# Substitutions in an antibody Fv designed against an ArsR-family regulator

The target was an ArsR-family transcriptional regulator from Synechococcus elongatus.

Target sequence: MNSAALAQVADYFKLLSESSRLQVLCTLKEGALSVSEIVAASGLGQANVSKHLKLLHQAGVVSRTPRQGCVYYEICDSTVFELCEVVSQRLVQHLAEQQAVLSHWR

Starting Fv, numbered sequentially along each chain: VH: EVQLVQSGAEVKKPGSSVKVSCKASGGSISDYAISWVRQAPGQGLEWMGVIKAILRRLNYAQKFQGRVTITADESTSTAYMELSSLRSEDTAVYYCARSARPYSAFDYWGQGTLVTVSS VL: NFMLTQPHSVSESPGKTVTISCTRSSGSIGSYNVQWYQQRPGSAPTTVIYEGDKRPSGVPDRFSGSIDSSSNSASLTISGLKTEDEADYYCQSLDFSTQQAVFGGGTKLTVL

Predicted complex (target, then binder):
Amino acid sequence: MNSAALAQVADYFKLLSESSRLQVLCTLKEGALSVSEIVAASGLGQANVSKHLKLLHQAGVVSRTPRQGCVYYEICDSTVFELCEVVSQRLVQHLAEQQAVLSHWR
Amino acid sequence: EVQLVQSGAEVKKPGSSVKVSCKASGGSISDYAISWVRQAPGQGLEWMGVIKAILRRLNYAQKFQGRVTITADESTSTAYMELSSLRSEDTAVYYCARSARPYSAFDYWGQGTLVTVSS
Amino acid sequence: NFMLTQPHSVSESPGKTVTISCTRSSGSIGSYNVQWYQQRPGSAPTTVIYEGDKRPSGVPDRFSGSIDSSSNSASLTISGLKTEDEADYYCQSLDFSTQQAVFGGGTKLTVL
Repeated sequence: MNSAALAQVADYFKLLSESSRLQVLCTLKEGALSVSEIVAASGLGQANVSKHLKLLHQAGVVSRTPRQGCVYYEICDSTVFELCEVVSQRLVQHLAEQQAVLSHWR
Repeated sequence: EVQLVQSGAEVKKPGSSVKVSCKASGGSISDYAISWVRQAPGQGLEWMGVIKAILRRLNYAQKFQGRVTITADESTSTAYMELSSLRSEDTAVYYCARSARPYSAFDYWGQGTLVTVSS
Repeated sequence: NFMLTQPHSVSESPGKTVTISCTRSSGSIGSYNVQWYQQRPGSAPTTVIYEGDKRPSGVPDRFSGSIDSSSNSASLTISGLKTEDEADYYCQSLDFSTQQAVFGGGTKLTVL
């Protein structure tokens, strides 16, 4: 993989590197929400939510639909959750391995 | 206080269509999703599809793709489910249910509409 | 596609505790919210648990939900069982890849 392609891959992973942005994504797992609904569901401030939605939209992870004075967002790239699921499964396995080690008195 | 009031029971012949209505009283359906869930006699719950009215965003269960049409009329706060090419196995109670997001938990359910398909 | 598997029936005495399981056949149970619905005979369902462990207003705190990643299952636990809890219970989750809501087969709870 050439250096330009590596940079693009690295930029994609940077989208997943911030817990508040992942919280925004998680609010959208069950379908489209307006910005105000995402704010309410995430518990984050509106400026923070809007910043993350802009970054996710620019990266093609969410789509943006203006309707009746509101703006709605929804997931349009399921790859982000496939990656999170793989990582989450590995993290669960790692915690189980740590618990097994700690439960043995050596 | 929100209530979902569905149209009355229907008896249909095989091959015909049925259209069930679901009217929200005490609130709008525009910012909500309306799902349709059916239950054949003695059986479990079966998801049929969902509409988020303000976006006209639709998803149908694969089993019903091509036979089911879900619509919404925001001016009357009413959702509709139409099932075509009816068969005897379509005999069921049909429920509408409201949620904030298409796949989140339902906060209100309609009373159910019995559709009986018989010769 | 995945299935949500529930026991067909469970029974327990008044005042005791019962747990109803909901096992996801593929994909992680913890990646998507799990809902639990109660349906009394002749009635529409009502929500008793949403987002895995949250109760709607009006649902008694003796209803609780949990997620167990190791068994890939959700559980509905009802403590202090009452005869009014006798009902069918359904779990539900999302198949995100196909945009399908998936219900478990249902569990009949009998309070003896």

All structures and effects on binding described here were computed predictions, not laboratory measurements.

## 1. Light-chain G27→R

With light-chain G27→R present, the Fv's hold on the target was predicted to loosen. This CDR-L1 glycine had only grazed target E85, and the mutant could not be placed reliably. The contacts did not explain why arginine fared poorly beside an acidic residue. The starting design remained the reference.

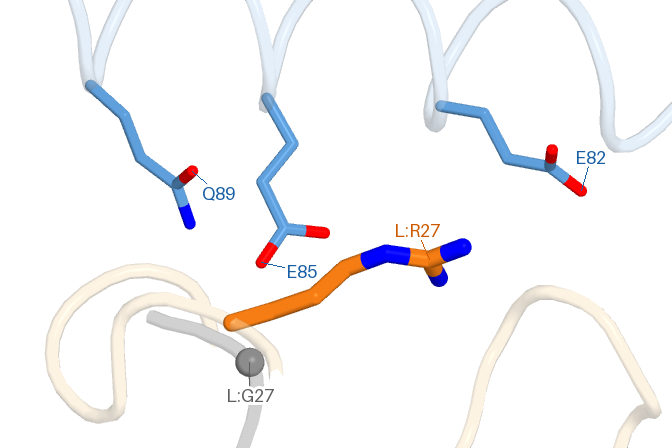
Light-chain G27→R near target E82, E85 and Q89, with the old residue gray, the new one orange and target residues blue. Here and below, any dashes link polar atoms that lie close in one sampled model; the description keeps to bonds found in a majority of the models.

## 2. Heavy-chain R101→L

Heavy-chain R101→L was tested, and predicted affinity worsened sharply. In CDR-H3, the arginine had formed a salt bridge with target E30, hydrogen-bonded to the T27 backbone and rested against E30 and L33. Leucine could supply neither polar interaction, which probably explained why no dependable binding mode emerged. The substitution was discarded.

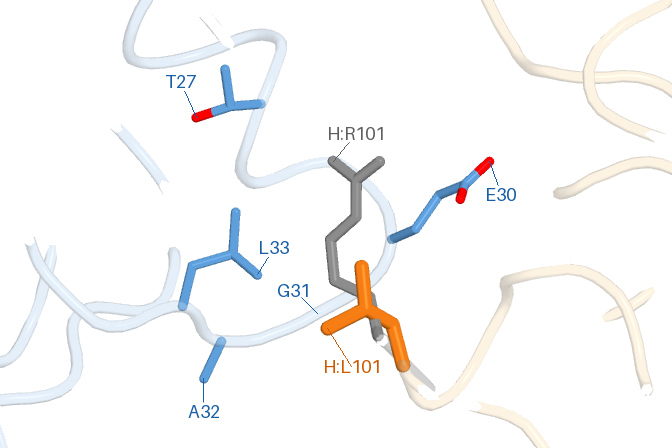
Heavy-chain R101→L beside target T27, E30 and L33.

## 3. Light-chain S28→F and L94→Y

Introduced together, light-chain S28→F and L94→Y were a predicted improvement for binding. In CDR-L1, phenylalanine kept the serine's backbone hydrogen bond and packing with target E85 and also reached Q89, a helical turn away. In CDR-L3, leucine had brushed target K29 and E30, whereas tyrosine found no stable partner.

Hydrogen bonds appeared from heavy-chain R57 to target T65, heavy-chain R101 to the target G31 backbone, and light-chain S31 to target E85, while heavy-chain K52 lost its bond to the target A32 backbone. Broader coverage of the helix may have helped, but neither substitution was tested alone. This mutant became the reference.

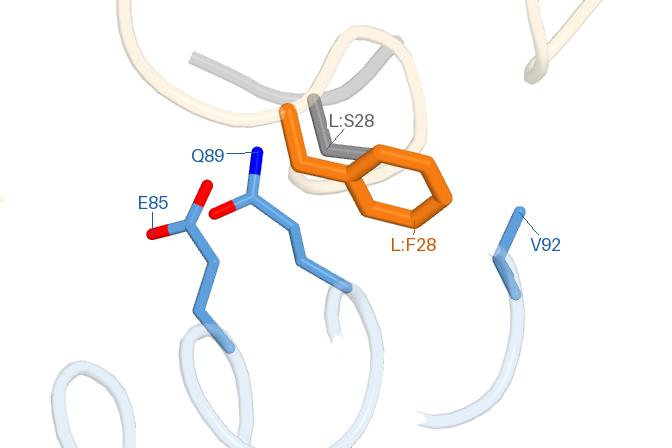
Light-chain S28→F beside target E85, Q89 and V92.

## 4. Heavy-chain R56→G

The heavy-chain R56→G mutant was predicted to keep roughly the affinity of the reference. The CDR-H2 arginine had sat close to the like-charged target R67. Glycine made only marginal contact there, and the heavy-chain L55 backbone gained a hydrogen bond to R67. Relieving the apparent repulsion brought no clear benefit, and the substitution was not retained.

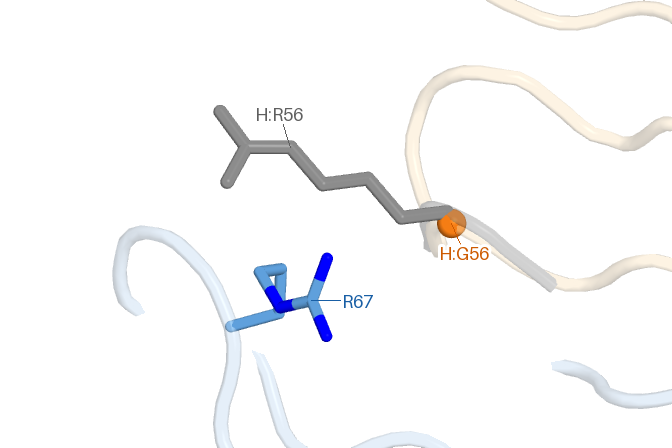
Heavy-chain R56→G beside target R67.

## 5. Heavy-chain R101→T

When heavy-chain R101→T was made, modelled recognition of the target deteriorated greatly. The reference arginine had bonded to the backbones of target T27 and G31 while pairing with E30. Threonine, although polar, was presumably too short to span these sites and lacked the charge. The mutant had no well-defined orientation, and the reference stood.

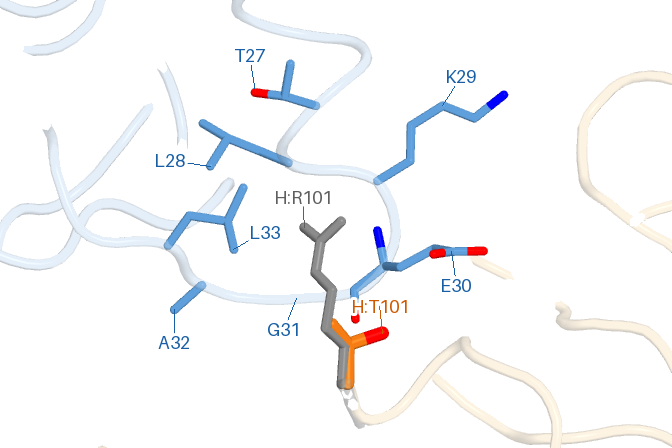
Heavy-chain R101→T, superimposed on the reference pose, with target T27, E30, G31 and L33.

## 6. Heavy-chain R101→Y and light-chain F96→Y

With heavy-chain R101→Y and light-chain F96→Y present, the hold on the target was expected to loosen severely. Tyrosine could not reproduce the arginine's salt bridge with target E30. In CDR-L3, the other substitution added a hydroxyl to a ring that had lain against target I75, S78 and F81. No reliable complex was obtained, and the pair was dropped. Given the earlier mutants, losing arginine could have sufficed, so the light-chain effect remained unknown.

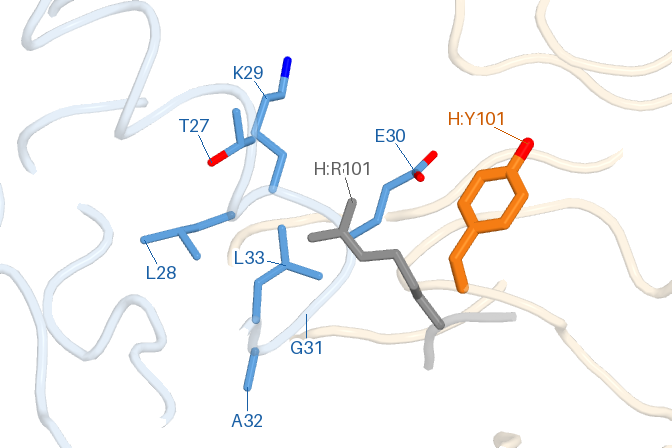
Heavy-chain R101→Y, superimposed on the reference pose, with target residues T27 to L33.

## 7. Heavy-chain R57→Y and light-chain F96→V

Heavy-chain R57→Y and light-chain F96→V were tested together, and predicted affinity improved. The CDR-H2 arginine had formed a salt bridge with target E74 and a hydrogen bond to T65. Tyrosine instead hydrogen-bonded to E74 and lay against target A32, Y72 and E74. The smaller light-chain valine kept contact with target I75 but gave up S78 and F81.

The Fv shifted: heavy-chain K52 paired with target E37, heavy-chain L55 reached target A32 and L33, and heavy-chain R56 no longer crowded the charge of target R67. Heavy-chain I54 lost contacts with target R67 and Q68. The gain plausibly reflected better seating of CDR-H2, although it could not be assigned to either substitution. Both entered the reference.

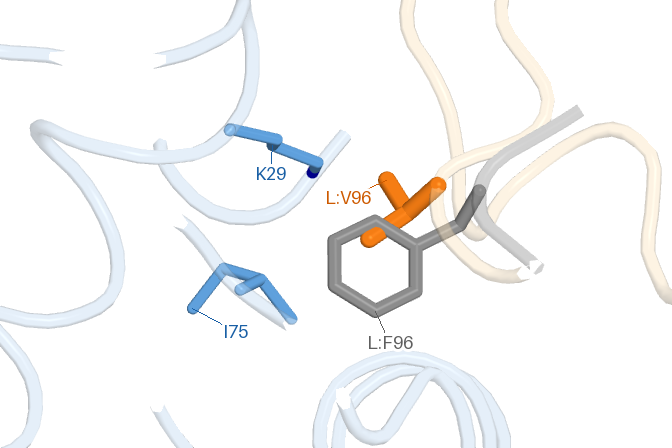
Light-chain F96→V near target K29 and I75, with the previous binder superimposed on the new pose.

## 8. Light-chain F28→H and V96→W

Introduced into this reference, light-chain F28→H and V96→W were a major setback for predicted binding. The phenylalanine had by now settled against target E82 and V86, and the valine against I75. Histidine offered a less hydrophobic ring, and tryptophan may have been too bulky for the shifted interface. The mutant's placement was too uncertain to distinguish these explanations, and neither substitution was kept.

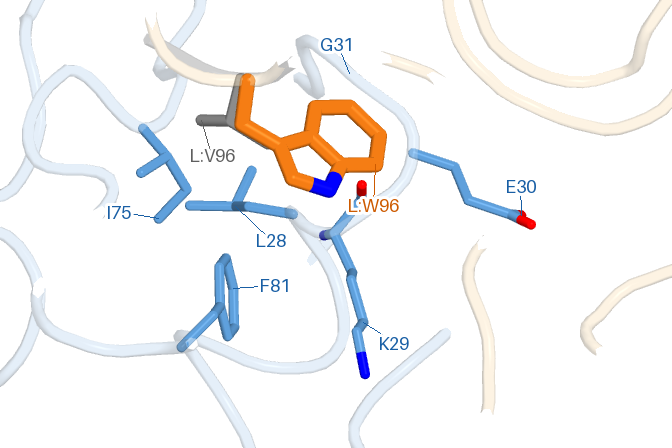
Light-chain V96→W, superimposed on the reference pose, with target K29, I75 and F81.

## 9. Light-chain Y32→F

The light-chain Y32→F mutant was predicted to gain affinity. The CDR-L1 tyrosine had only skimmed target K29, S78 and E82, whereas phenylalanine nestled against K29, S78 and F81. Removing the hydroxyl probably let the ring sit closer to target F81 and the aliphatic stem of K29. Light-chain V96 also reached target C76, although light-chain S31 lost its contacts with target F81 and heavy-chain R56 its bond to the target Q68 backbone. The substitution was carried forward.

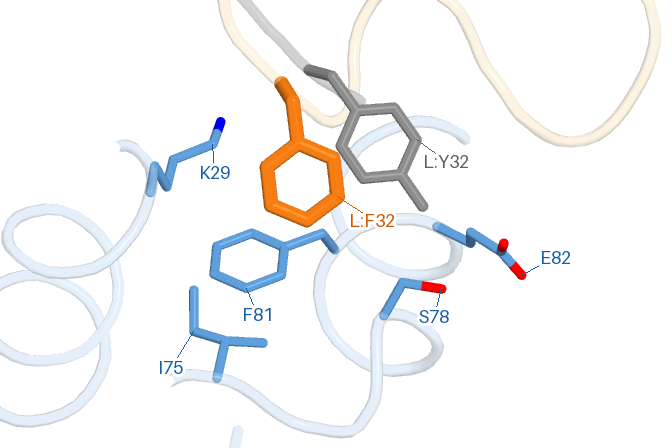
Light-chain Y32→F among target K29, S78, F81 and E82.

## 10. Heavy-chain Y103→N and light-chain Y94→R

When heavy-chain Y103→N and light-chain Y94→R were made, modelled recognition continued essentially unaltered. The CDR-H3 tyrosine had contacted target E30 and G31 and shared a backbone hydrogen bond with E30; asparagine made no persistent contact. Light-chain Y94, by now resting on target K29, E30 and G31, gave way to an arginine that bonded to the target L28 and K29 backbones. These bonds may have offset the losses, which included the salt bridge between heavy-chain K52 and target E37. The reference was unchanged.

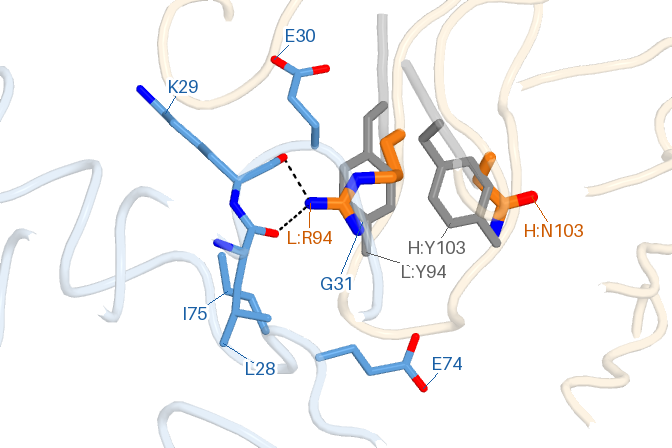
Light-chain Y94→R and heavy-chain Y103→N around target L28, K29, E30 and G31.

## 11. Heavy-chain P102→T

With heavy-chain P102→T present, the computed hold on the target loosened. The CDR-H3 proline had leaned on target G31, whereas threonine formed a backbone-to-backbone hydrogen bond with E30. Light-chain Y94 and V96 lost contact with target K29 and C76, respectively. Proline's rigidity may have supported neighbouring packing worth more than the added bond, and proline was retained.

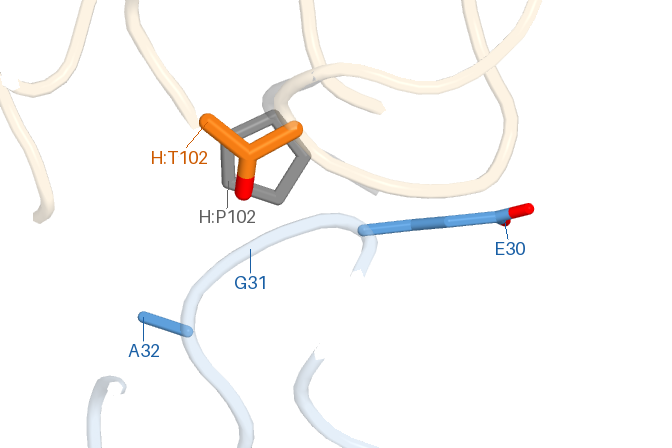
Heavy-chain P102→T beside target E30, G31 and A32.

## 12. Light-chain F32→N

Light-chain F32→N was tested, and predicted affinity fell steeply. The ring had covered target K29, S78 and F81, and without it the Fv could not be positioned with confidence. Small, polar asparagine was presumably a poor match for this patch, consistent with the preference for phenylalanine over tyrosine. The mutant was set aside.

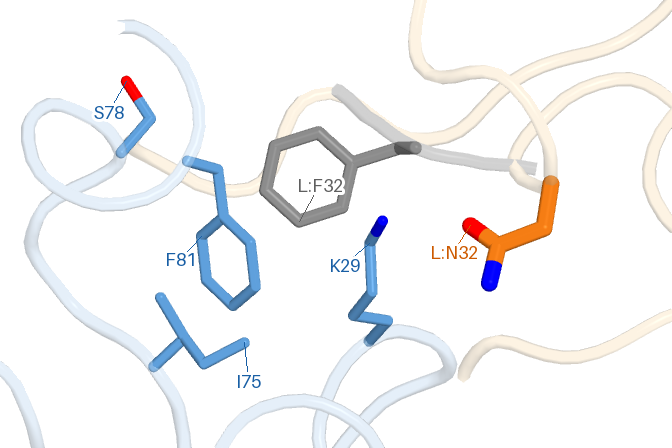
Light-chain F32→N, superimposed on the reference pose, with target K29, I75, S78 and F81.

## 13. Heavy-chain Y103→F

Introduced alone, heavy-chain Y103→F was a large setback for predicted binding. Phenylalanine preserved the backbone hydrogen bond and packing with target E30 but lost G31. The Fv shifted, separating heavy-chain K52 from target E37 and heavy-chain L55 from target L33 and S34, although heavy-chain R101 gained a bond to the target G31 backbone. No hydrogen bond to the target had been seen for the deleted hydroxyl, so the local contacts did not readily explain so large an effect. Tyrosine was kept.

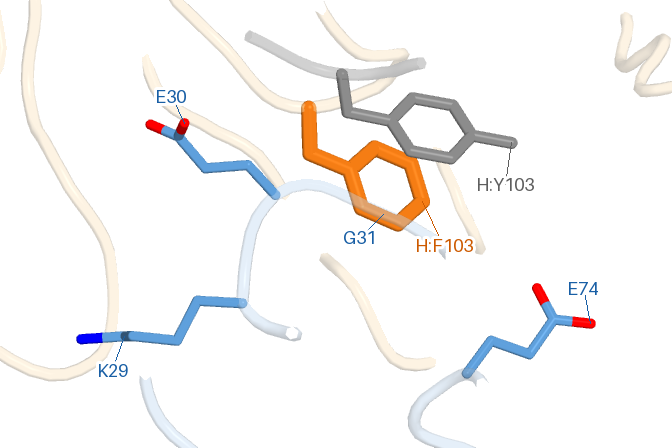
Heavy-chain Y103→F near target K29, E30, G31 and E74.

## 14. Heavy-chain L55→W and light-chain Q99→W

The mutant carrying heavy-chain L55→W and light-chain Q99→W was predicted to lose much affinity. The leucine had fitted among target A32, L33, S34 and Y72, while the CDR-L3 glutamine had touched E74 and bonded to the I75 backbone. The mutant adopted a different pose, with heavy-chain W55 on target V86 and light-chain W99 on target F81, E82 and E85. One or both large rings probably did not fit the original arrangement. Neither was retained.

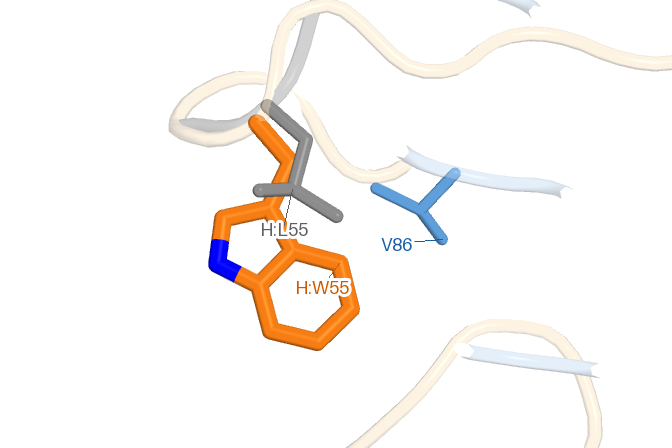
Heavy-chain L55→W beside target V86, with the reference binder superimposed on the new pose.

## 15. Light-chain G27→R and F32→E

When light-chain G27→R and F32→E were made, modelled recognition deteriorated severely. The glycine had scarcely met target E82, whereas the phenylalanine had engaged K29, S78 and F81. No trustworthy arrangement emerged, despite the possibility of pairing each new charge with an opposite one. Loss of the ring was a likely cause, but G27→R had also been unfavourable in the starting design. The reference stood.

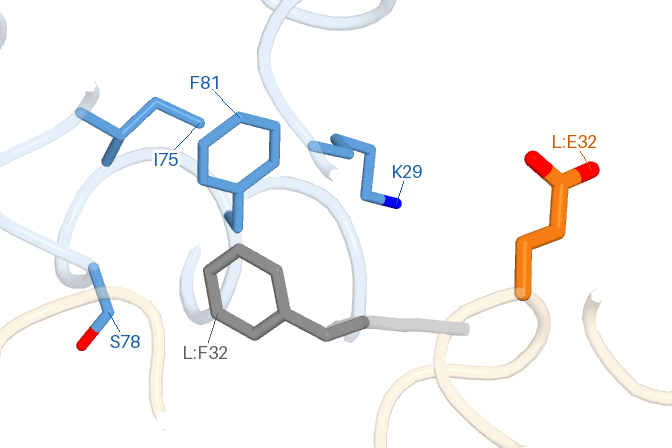
Light-chain F32→E, superimposed on the reference pose, with target K29, I75, S78 and F81.

## 16. Heavy-chain Y57→R and light-chain Y94→V

With heavy-chain Y57→R and light-chain Y94→V present, the hold on the target was predicted to loosen greatly. Arginine restored the salt bridge with target E74 but forfeited the ring's packing against A32 and Y72. Valine only brushed target K29, where tyrosine had spanned K29 to G31. Heavy-chain K52 also lost target E37, and heavy-chain L55 lost target A32 and L33. Reduced packing probably outweighed the restored charge pair, although the substitutions were not separated. Both were discarded.

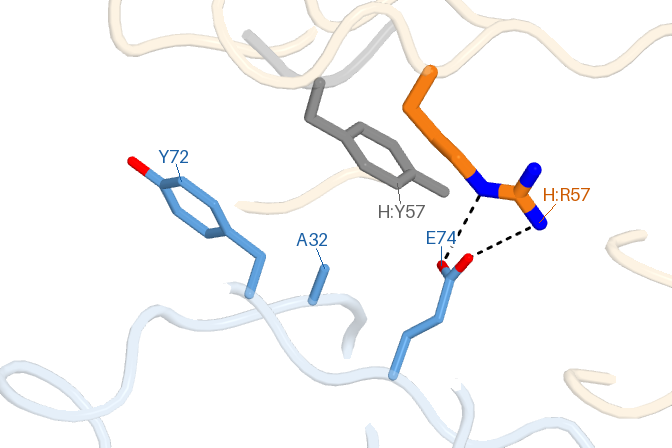
Heavy-chain Y57→R beside target A32, Y72 and E74.

## Final design and target preferences

The best design was mutant 9, predicted to bind far better than the start, with a confidently modelled interface. It carried heavy-chain R57→Y and light-chain S28→F, Y32→F, L94→Y and F96→V.

Final sequence: VH: EVQLVQSGAEVKKPGSSVKVSCKASGGSISDYAISWVRQAPGQGLEWMGVIKAILRYLNYAQKFQGRVTITADESTSTAYMELSSLRSEDTAVYYCARSARPYSAFDYWGQGTLVTVSS VL: NFMLTQPHSVSESPGKTVTISCTRSSGFIGSFNVQWYQQRPGSAPTTVIYEGDKRPSGVPDRFSGSIDSSSNSASLTISGLKTEDEADYYCQSYDVSTQQAVFGGGTKLTVL

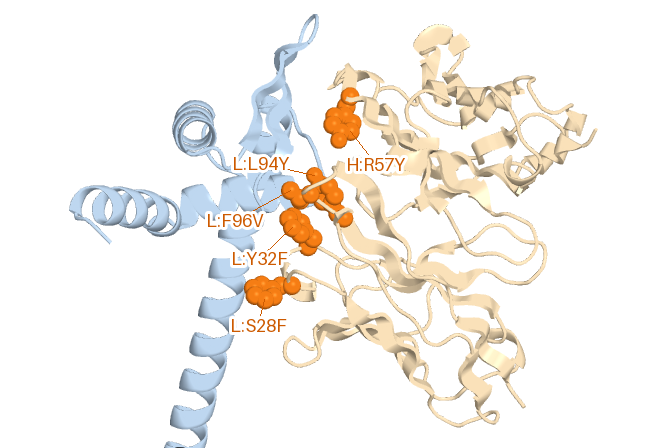
The final complex, with the target pale blue, the binder pale orange and side chains differing from the start as orange spheres.

The predictions favoured a binder centred on the target loop from E30 to S34. Heavy-chain R101 supplied a long cationic side chain for target E30 and the T27 backbone, supported by proline at heavy-chain 102 and tyrosine at 103. Target K29, S78 and F81 were best met by a nonpolar aromatic ring at light-chain 32, the only gain isolated to one substitution.

On the flanks, the evidence came from paired substitutions. It favoured leucine at heavy-chain 55 and tyrosine at 57 against target A32 and Y72, in a pose that paired heavy-chain K52 with target E37. It also favoured light-chain F28 on the target helix bearing E85 and V86, compact light-chain V96 beside target I75, and a side chain at light-chain 94 long enough to reach the loop.

The predictions argued against replacing heavy-chain R101 or P102, removing the hydroxyl of heavy-chain Y103, or placing arginine at light-chain 27 or polar residues at light-chain 32. Mutants that added tryptophan to the interface also fared poorly, and an extra hydrogen bond or charge pair was no dependable substitute for close packing.